Designing a small binder for a TetR family regulator

A valine on a helix of the target, with an isoleucine and a tyrosine close by, forms a greasy patch amid polar and charged side chains. The target is a TetR family transcriptional regulator from Xenorhabdus thuongxuanensis, possibly one domain of it, and the binder is a helical miniprotein of 82 residues. Nothing here is measured: every structure and every outcome is a computed prediction.

Target sequence: MKQAKTAKVAIELLMYDSAKRLAQPDKPSGCMLITATMNGSKQIEEVYHNVQEKRQNYQAILLKRMQQGIDDGDIAPDAPIHAMVDFYITVINGLTIQACDGANLDRLNQVIFNAIQAWPIFNGSIAH

Starting binder: SKRELIAVLESFADEIARDGDDPDFDIDDKIRRSSRAMYAAAAGNMEFSTMVNLIVNSVPPDITPQEYREDLLFLARVVRQA

This is the structural model for those sequences.
């Protein structure tokens, strides 16, 4: 995250790296995610709670990187960085579901490409 | 299977304990290789595959090797109880 030139590049790398992990050829096909989360065992619930704590850290890490972008001047000082973080985390979570439904890497990358097109809107490059 | 998944989790945790402080240690490569092995070991078991998927997709940016090792050991403990 910190090593990227800009916050935009940091988010791009994160999303594309996530897609590579999600599209691994050894991933089991089928119904794994939605059915299990609806009626999970005690063990699934324990893992889920652990994951929720880590997701809060994930949001904090991204928000810190967006603030660094403001400090460095690659993000406008009035950019809605909380909304930006919420949007890109939502996209990353959605990549997980698409991969579970059988999307290959090319389809995941297309979603990421489209999500990146929102960046100028947040940073005022297109709208204002 | 249960035994295979535990073996994979603990084998990678041991590799990280041994090598994780090396300046050349590539945590991203380790995550990729370990996640592939975990999915393969969990194949055919929806509960284990769900647990693996939750852990793999929760790995934060900039995770340290020791933090990732803790995730692997946590999952091994939970799988033993299942």
């Amino acid at each position: 995250m910190k090593q990227a030139k800009t916050a935009k590049v940091a988010i791009e790398l994160l999303m594309y790296d996530s897609a590579k992990r999600l599209a691994q050829p050894d991933k089991p096909s089928g119904c794994m995610l939605i059915t299990a989360t609806m009626n999970g065992s005690k063990q699934i619930e324990e893992v889920y709670h652990n994951v929720q704590e880590k997701r809060q850290n994930y949001q904090a890490i991204l928000l810190k990187r967006m603030q660094q972008g403001i400090d460095d001047g690659d993000i406008a000082p009035d950019a809605p960085i909380h909304a930006m973080v919420d949007f890109y985390i939502t996209v990353i979570n959605g990549l997980t579901i698409q991969a579970c439904d059988g999307a290959n890497l090319d389809r995941l990358n297309q979603v990421i490409f489209n999500a990146i097109q929102a960046w100028p809107i947040f940073n005022g490059s297109i709208a204002h | 299977s249960k035994r295979e998944l535990i073996a994979v989790l603990e084998s990678f945790a041991d590799e990280i304990a041994r090598d994780g402080d090396d300046p050349d240690f590539d945590i991203d490569d380790k995550i990729r290789r370990s996640s592939r092995a975990m999915y393969a070991a969990a194949a055919g078991n929806m509960e284990f595959s769900t647990m693996v998927n939750l852990i793999v997709n929760s790995v934060p940016p900039d995770i340290t090797p020791q933090e990732y090792r803790e995730d692997l050991l946590f999952l091994a403990r939970v799988v033993r109880q299942a």

At the start, the binder's third helix lays Met51, Leu54 and Ile55 against target Val47, and its fourth helix adds Phe74 and Val78. Binder Tyr39, on the second helix, meets a target loop at Lys27 and Pro28. Each variant is made from the best design so far, the incumbent, and compared with it. Mutations always refer to the binder.

What does Asp71Asn + Phe74Ile do to the fourth helix? Predicted binding is reduced, and the starting design stays. Asp71 forms a salt bridge with target Lys54, whereas the neutral Asn71 hydrogen-bonds to that lysine and packs against it. Phe74 spans target Glu46, Val47 and Asn50, but the smaller isoleucine reaches only Asn50. Lost aromatic coverage is a plausible cause, though the two mutations cannot be separated here.

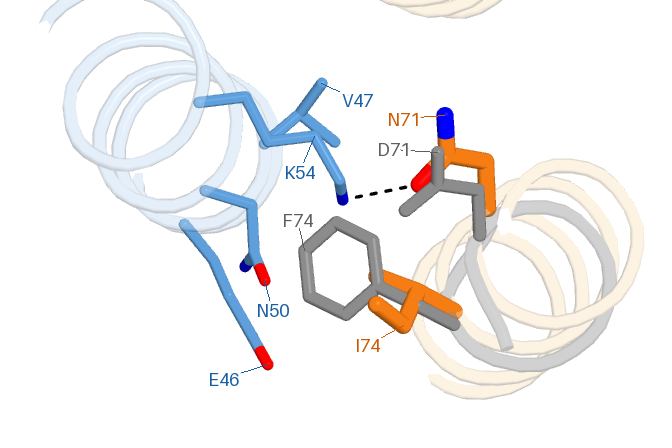
Asp71Asn + Phe74Ile beside target Glu46, Val47, Asn50 and Lys54, with old side chains gray, new ones orange and target residues blue. Here and below, any dashes link polar atoms that lie close in one sampled model; the discussion ignores those that don't recur across predictions.

How does the third helix take Glu47Trp + Asn57Phe? This pair reduces predicted binding and is dropped. In the incumbent, Glu47 hydrogen-bonds to target Ser41 and rests on Ile44, while Asn57 just grazes target Arg21 and Leu22. The variant cannot be placed on the target with confidence, so its contacts are unknown. Either aromatic ring may be too bulky for a position that held a polar side chain.

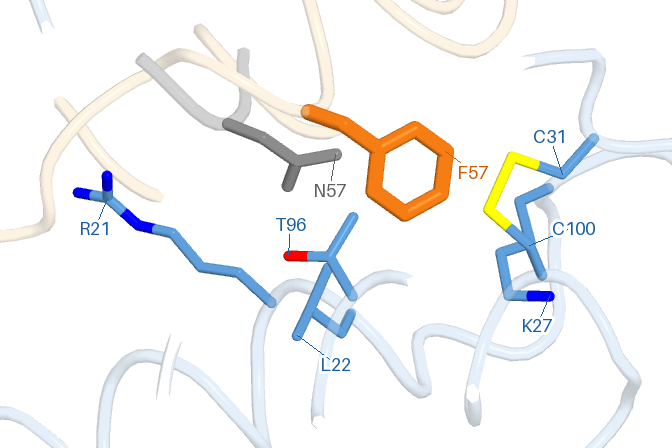
Asn57Phe with target Arg21, Leu22, Lys27, Cys31, Thr96 and Cys100.

What follows from Tyr39Phe, which removes a hydroxyl from the second helix? Predicted binding is unchanged, so the incumbent stands. Both rings lie against target Lys27 and Pro28, suggesting that the hydroxyl adds little in this pose. Elsewhere, binder Pro61 gains contact with target Leu14, and binder Asp28 comes near the like charge of target Asp17.

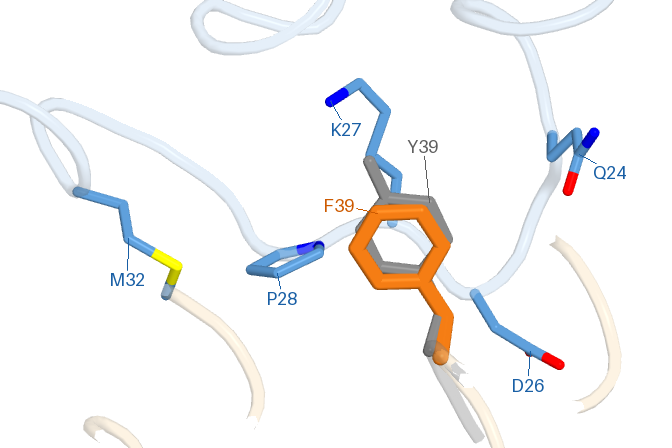
Tyr39Phe at the target loop containing Lys27 and Pro28.

And Ser49Gly, on the third helix? It leaves predicted binding unchanged and is not kept. The serine sits against target Pro28, which glycine hardly reaches, while binder Pro61 again picks up target Leu14. The serine's small contact appears dispensable.

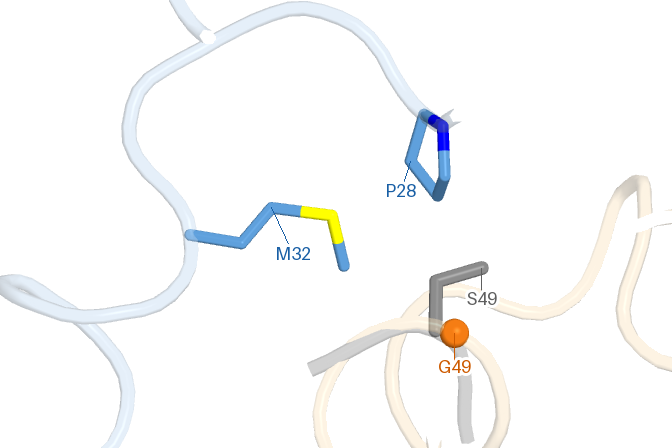
Ser49Gly near target Pro28 and Met32.

What comes of Leu54Ile + Asp62His, one in the third helix and one in the loop after it? Predicted binding holds level, and the incumbent remains. Leu54 touches target Val47 and Tyr48; isoleucine keeps Val47 and exchanges Tyr48 for Ala36 and Val51. His62 leans on target Lys2, giving up the aspartate's hydrogen bond to the Met1 backbone. Binder Asp28 and Pro60 gain polar links to target Arg21, while Pro61 and Gln81 lose contacts, so gains and losses may cancel.

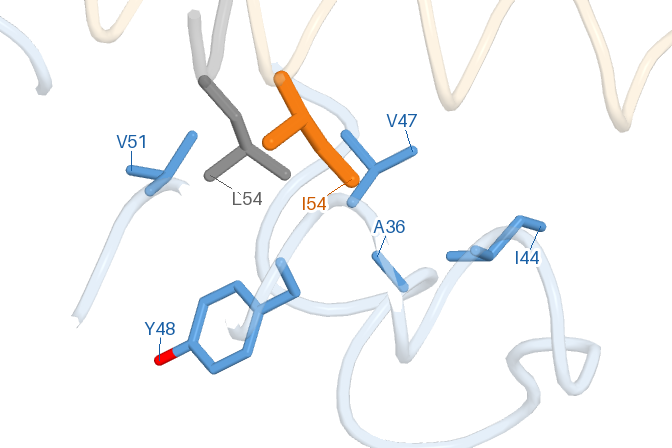
Leu54Ile among target Ala36, Ile44, Val47, Tyr48 and Val51.

How does Arg36Ala + Met51Lys fare? Predicted binding is greatly reduced, and the pair is discarded. Arg36, on the second helix, only brushes target Gln24, but Met51 lies across target Gln43, Ile44 and Val47. No reliable pose emerges for the variant. Pushing a charged lysine into that greasy patch is the likelier cause, although neither mutation is tested alone.

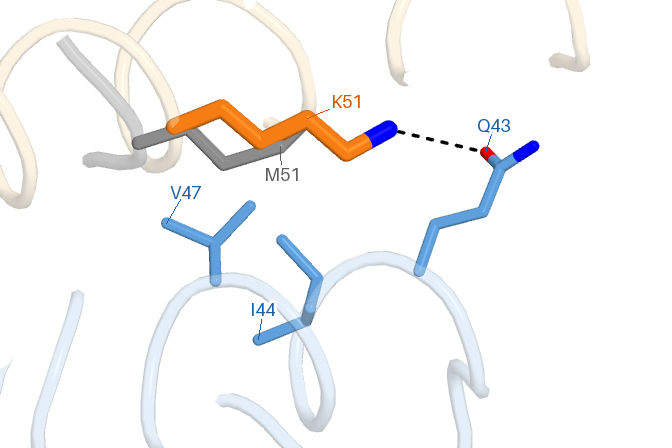
Met51Lys facing target Gln43, Ile44 and Val47.

What is the effect of Leu75Val, on the fourth helix? There is no real change in predicted binding, and leucine stays. It makes only glancing contact with target Val47, and the shorter valine has no consistent partner on the target. The position seems peripheral.

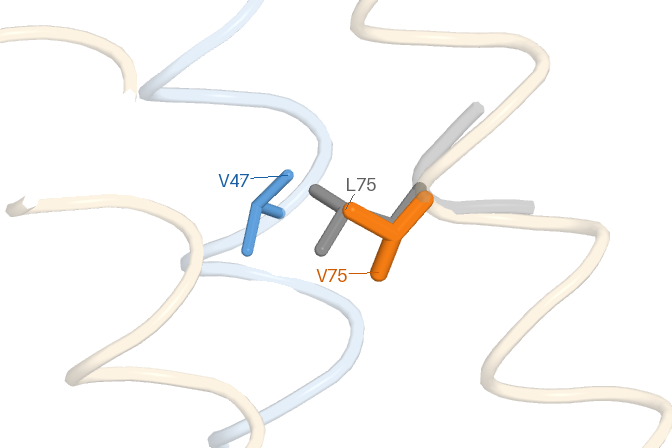
Leu75Val near target Val47.

What happens one turn along, with Val78Gly? Predicted binding is again unchanged, and the incumbent stays. Val78 covers target Gln43, Glu46 and Val47, whereas glycine scarcely meets Gln43, and binder Phe74 also loses Glu46. New contacts, including a hydrogen bond from binder Asn57 to target Lys27, may compensate. Even a residue with several neighbours can prove replaceable.

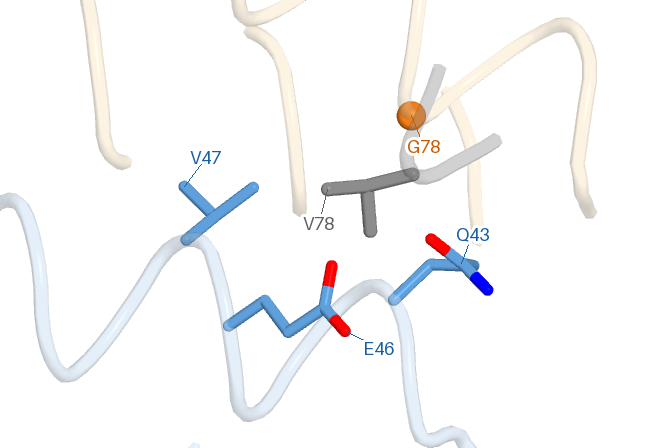
Val78Gly beside target Gln43, Glu46 and Val47.

Where does Asp71Phe lead? Predicted binding comes out unchanged, so the aspartate is retained. The ring packs against target Lys54 in place of the salt bridge, as a lysine's long hydrocarbon stem allows. The pose also shifts: binder Asp28 pairs with target Arg21, while binder Pro61 and Asp62 leave target Met1. The Lys54 salt bridge thus looks optional, which points toward Phe74Ile in the first variant's decline without proving it.

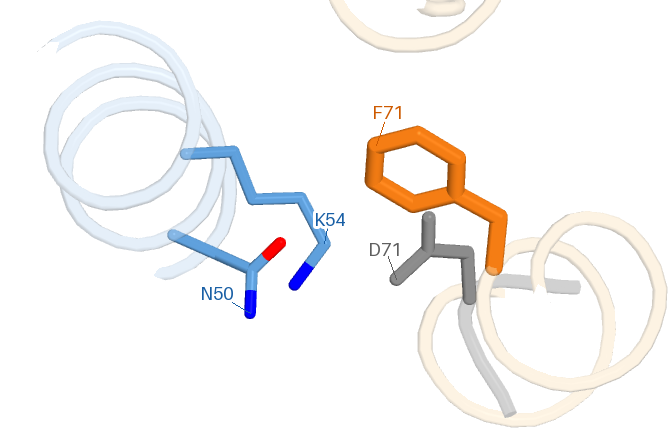
Asp71Phe with target Asn50 and Lys54.

What does Ile31Val, one carbon fewer on the second helix, bring? Predicted binding is improved, and this variant becomes the incumbent. Ile31 has no lasting target contact, and Val31 only skims target Arg21. The larger changes lie elsewhere: the backbones of binder Val59 and Pro60 hydrogen-bond to Arg21, and binder Arg32 meets target Gln24, while binder Pro61 leaves target Met1, Tyr58 and Ile61. The smaller side chain may let the binder settle differently around Arg21.

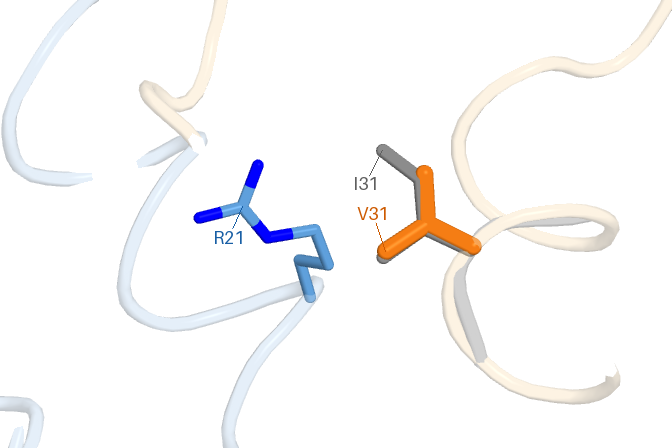
Ile31Val near target Arg21, with the old binder laid onto the new pose.

How does the new incumbent respond to Glu47Arg, a charge reversal? Predicted binding is unchanged, and glutamate stays. Arginine hydrogen-bonds to target Gln43 instead of Ser41 and still rests on Ile44, though binder Val59 loses its bond to target Arg21. Both partners are neutral, which may be why a long polar side chain of either charge serves.

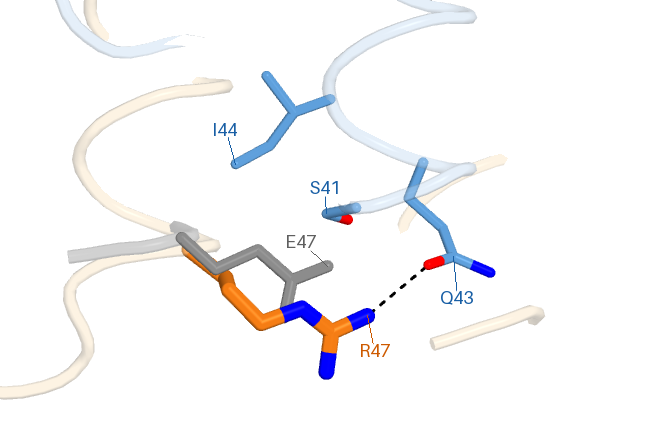
Glu47Arg with target Ser41, Gln43 and Ile44.

What about its neighbour, with Met46Gln? This too leaves predicted binding unchanged and is set aside. Met46 touches target Met32 in the starting design, but in the current pose neither it nor glutamine holds a target contact. A salt bridge between binder Arg36 and target Asp26 disappears without evident cost.

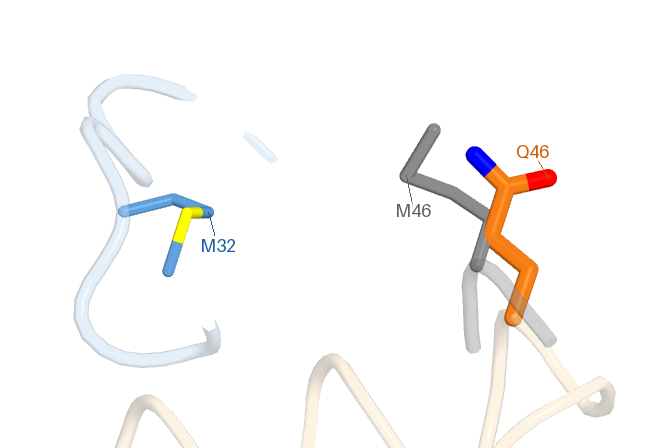
Met46Gln near target Met32.

What results from Leu54Phe, in the middle of the third helix? Predicted binding is reduced, so leucine is kept. Leu54 now fits against target Thr37, Val47 and Tyr48, and phenylalanine keeps only the last two. Farther off, binder Tyr39 gains target Lys27, but binder Arg32, Pro61 and Asp62 lose contacts with target Gln24, Ser18 and Tyr58, respectively. Since isoleucine was tolerated earlier, in a pair, the ring is probably too large and displaces the binder.

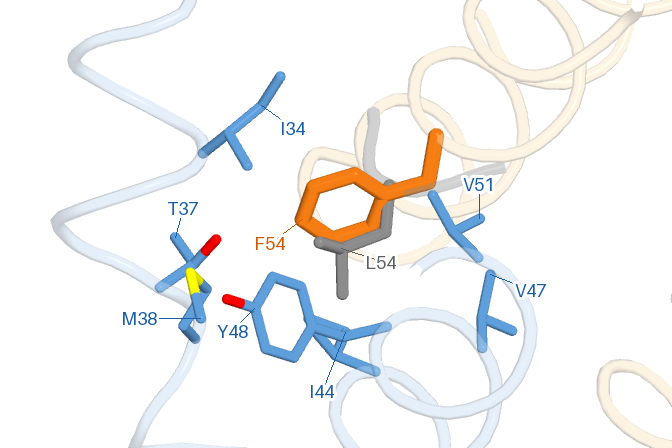
Leu54Phe among target Ile34, Thr37, Val47, Tyr48 and Val51.

How does Pro61Ala play out in the loop between the third and fourth helices? It improves predicted binding and is carried forward with Val31. Proline touches target Leu14, Asp17 and Ser18. Alanine gives up Leu14, keeps the other two and adds a backbone hydrogen bond to target Arg21, while binder Asp71 gains packing against target Lys54. Removing proline's rigid ring may free the loop to turn its backbone toward the arginine.

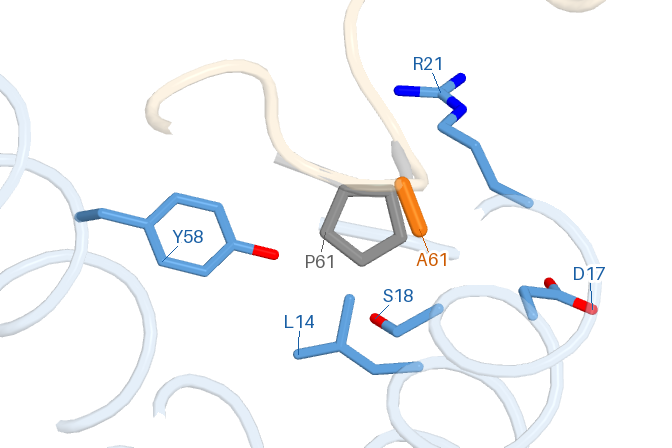
Pro61Ala with target Leu14, Asp17, Ser18, Arg21 and Tyr58.

What does Asp62Leu do next door? Predicted binding is reduced, and the mutation is rejected. Asp62 now packs against target Tyr58 and hydrogen-bonds to it, whereas leucine, whose side chain cannot form such a bond, touches target Met1 instead. Losing Tyr58 probably explains the drop. Histidine was tolerated here in a pair, but in an earlier pose where the aspartate lacked this bond.

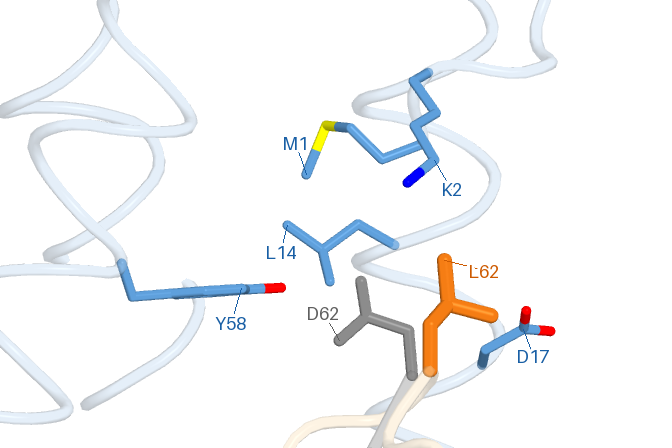
Asp62Leu near target Met1, Lys2 and Tyr58.

What does Ser34Ala + Tyr39Phe make of the second helix? Predicted binding is improved, and both mutations join the incumbent. Neither serine nor alanine at position 34 keeps contact with the target, though alanine generally favors a helix. Tyr39 now lies on target Pro28 and Gly30; phenylalanine adds Cys31, and binder Val31 closes onto target Arg21. Tyr39Phe alone was neutral in the starting design, so the gain could come from Ala34, from phenylalanine in the altered pose, or from both.

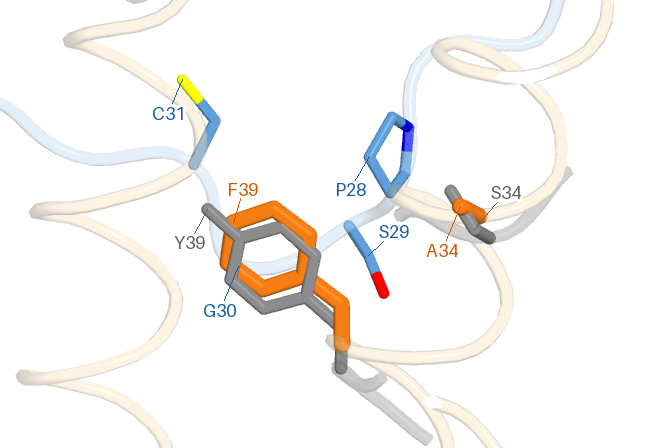
Ser34Ala + Tyr39Phe with target Pro28, Ser29, Gly30 and Cys31.

That variant is the best overall. It carries Ile31Val, Ser34Ala, Tyr39Phe and Pro61Ala, its modelled interface is confident, and its predicted binding is greatly improved over the start.

Final binder: SKRELIAVLESFADEIARDGDDPDFDIDDKVRRASRAMFAAAAGNMEFSTMVNLIVNSVPADITPQEYREDLLFLARVVRQA

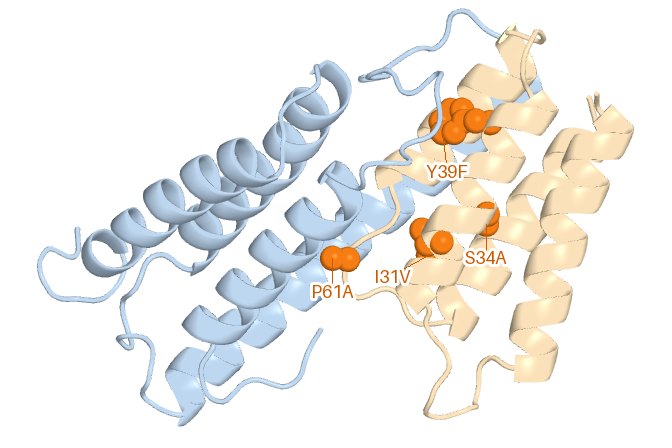
The final complex, with the target pale blue, the binder pale orange and the side chains that differ from the start as orange spheres.

The predictions favor a hydrophobic centre, with binder Met51, Leu54 and Ile55 over target Val47 and its neighbours, and probably an aromatic ring at binder position 74. They favor small residues at binder positions 31 and 61 around target Arg21, which pairs with binder Asp28 and bonds to the backbone of Pro60 and Ala61. Binder Asp62 suits target Tyr58, and Phe39 suits the target loop from Pro28 to Cys31. In the final model, binder Asn53 and Asn57 also hydrogen-bond to the target backbone at Met32, while binder Arg32 and Arg36 engage target Asp26.

Binder positions 46, 49, 71, 75 and 78 each tolerate the single mutation tried, and position 47 accepts either charge. The predictions argue against phenylalanine at 54 and leucine at 62. Less certainly, because these come only in pairs, they argue against lysine at 51, isoleucine at 74 and bulky aromatics at 47 and 57.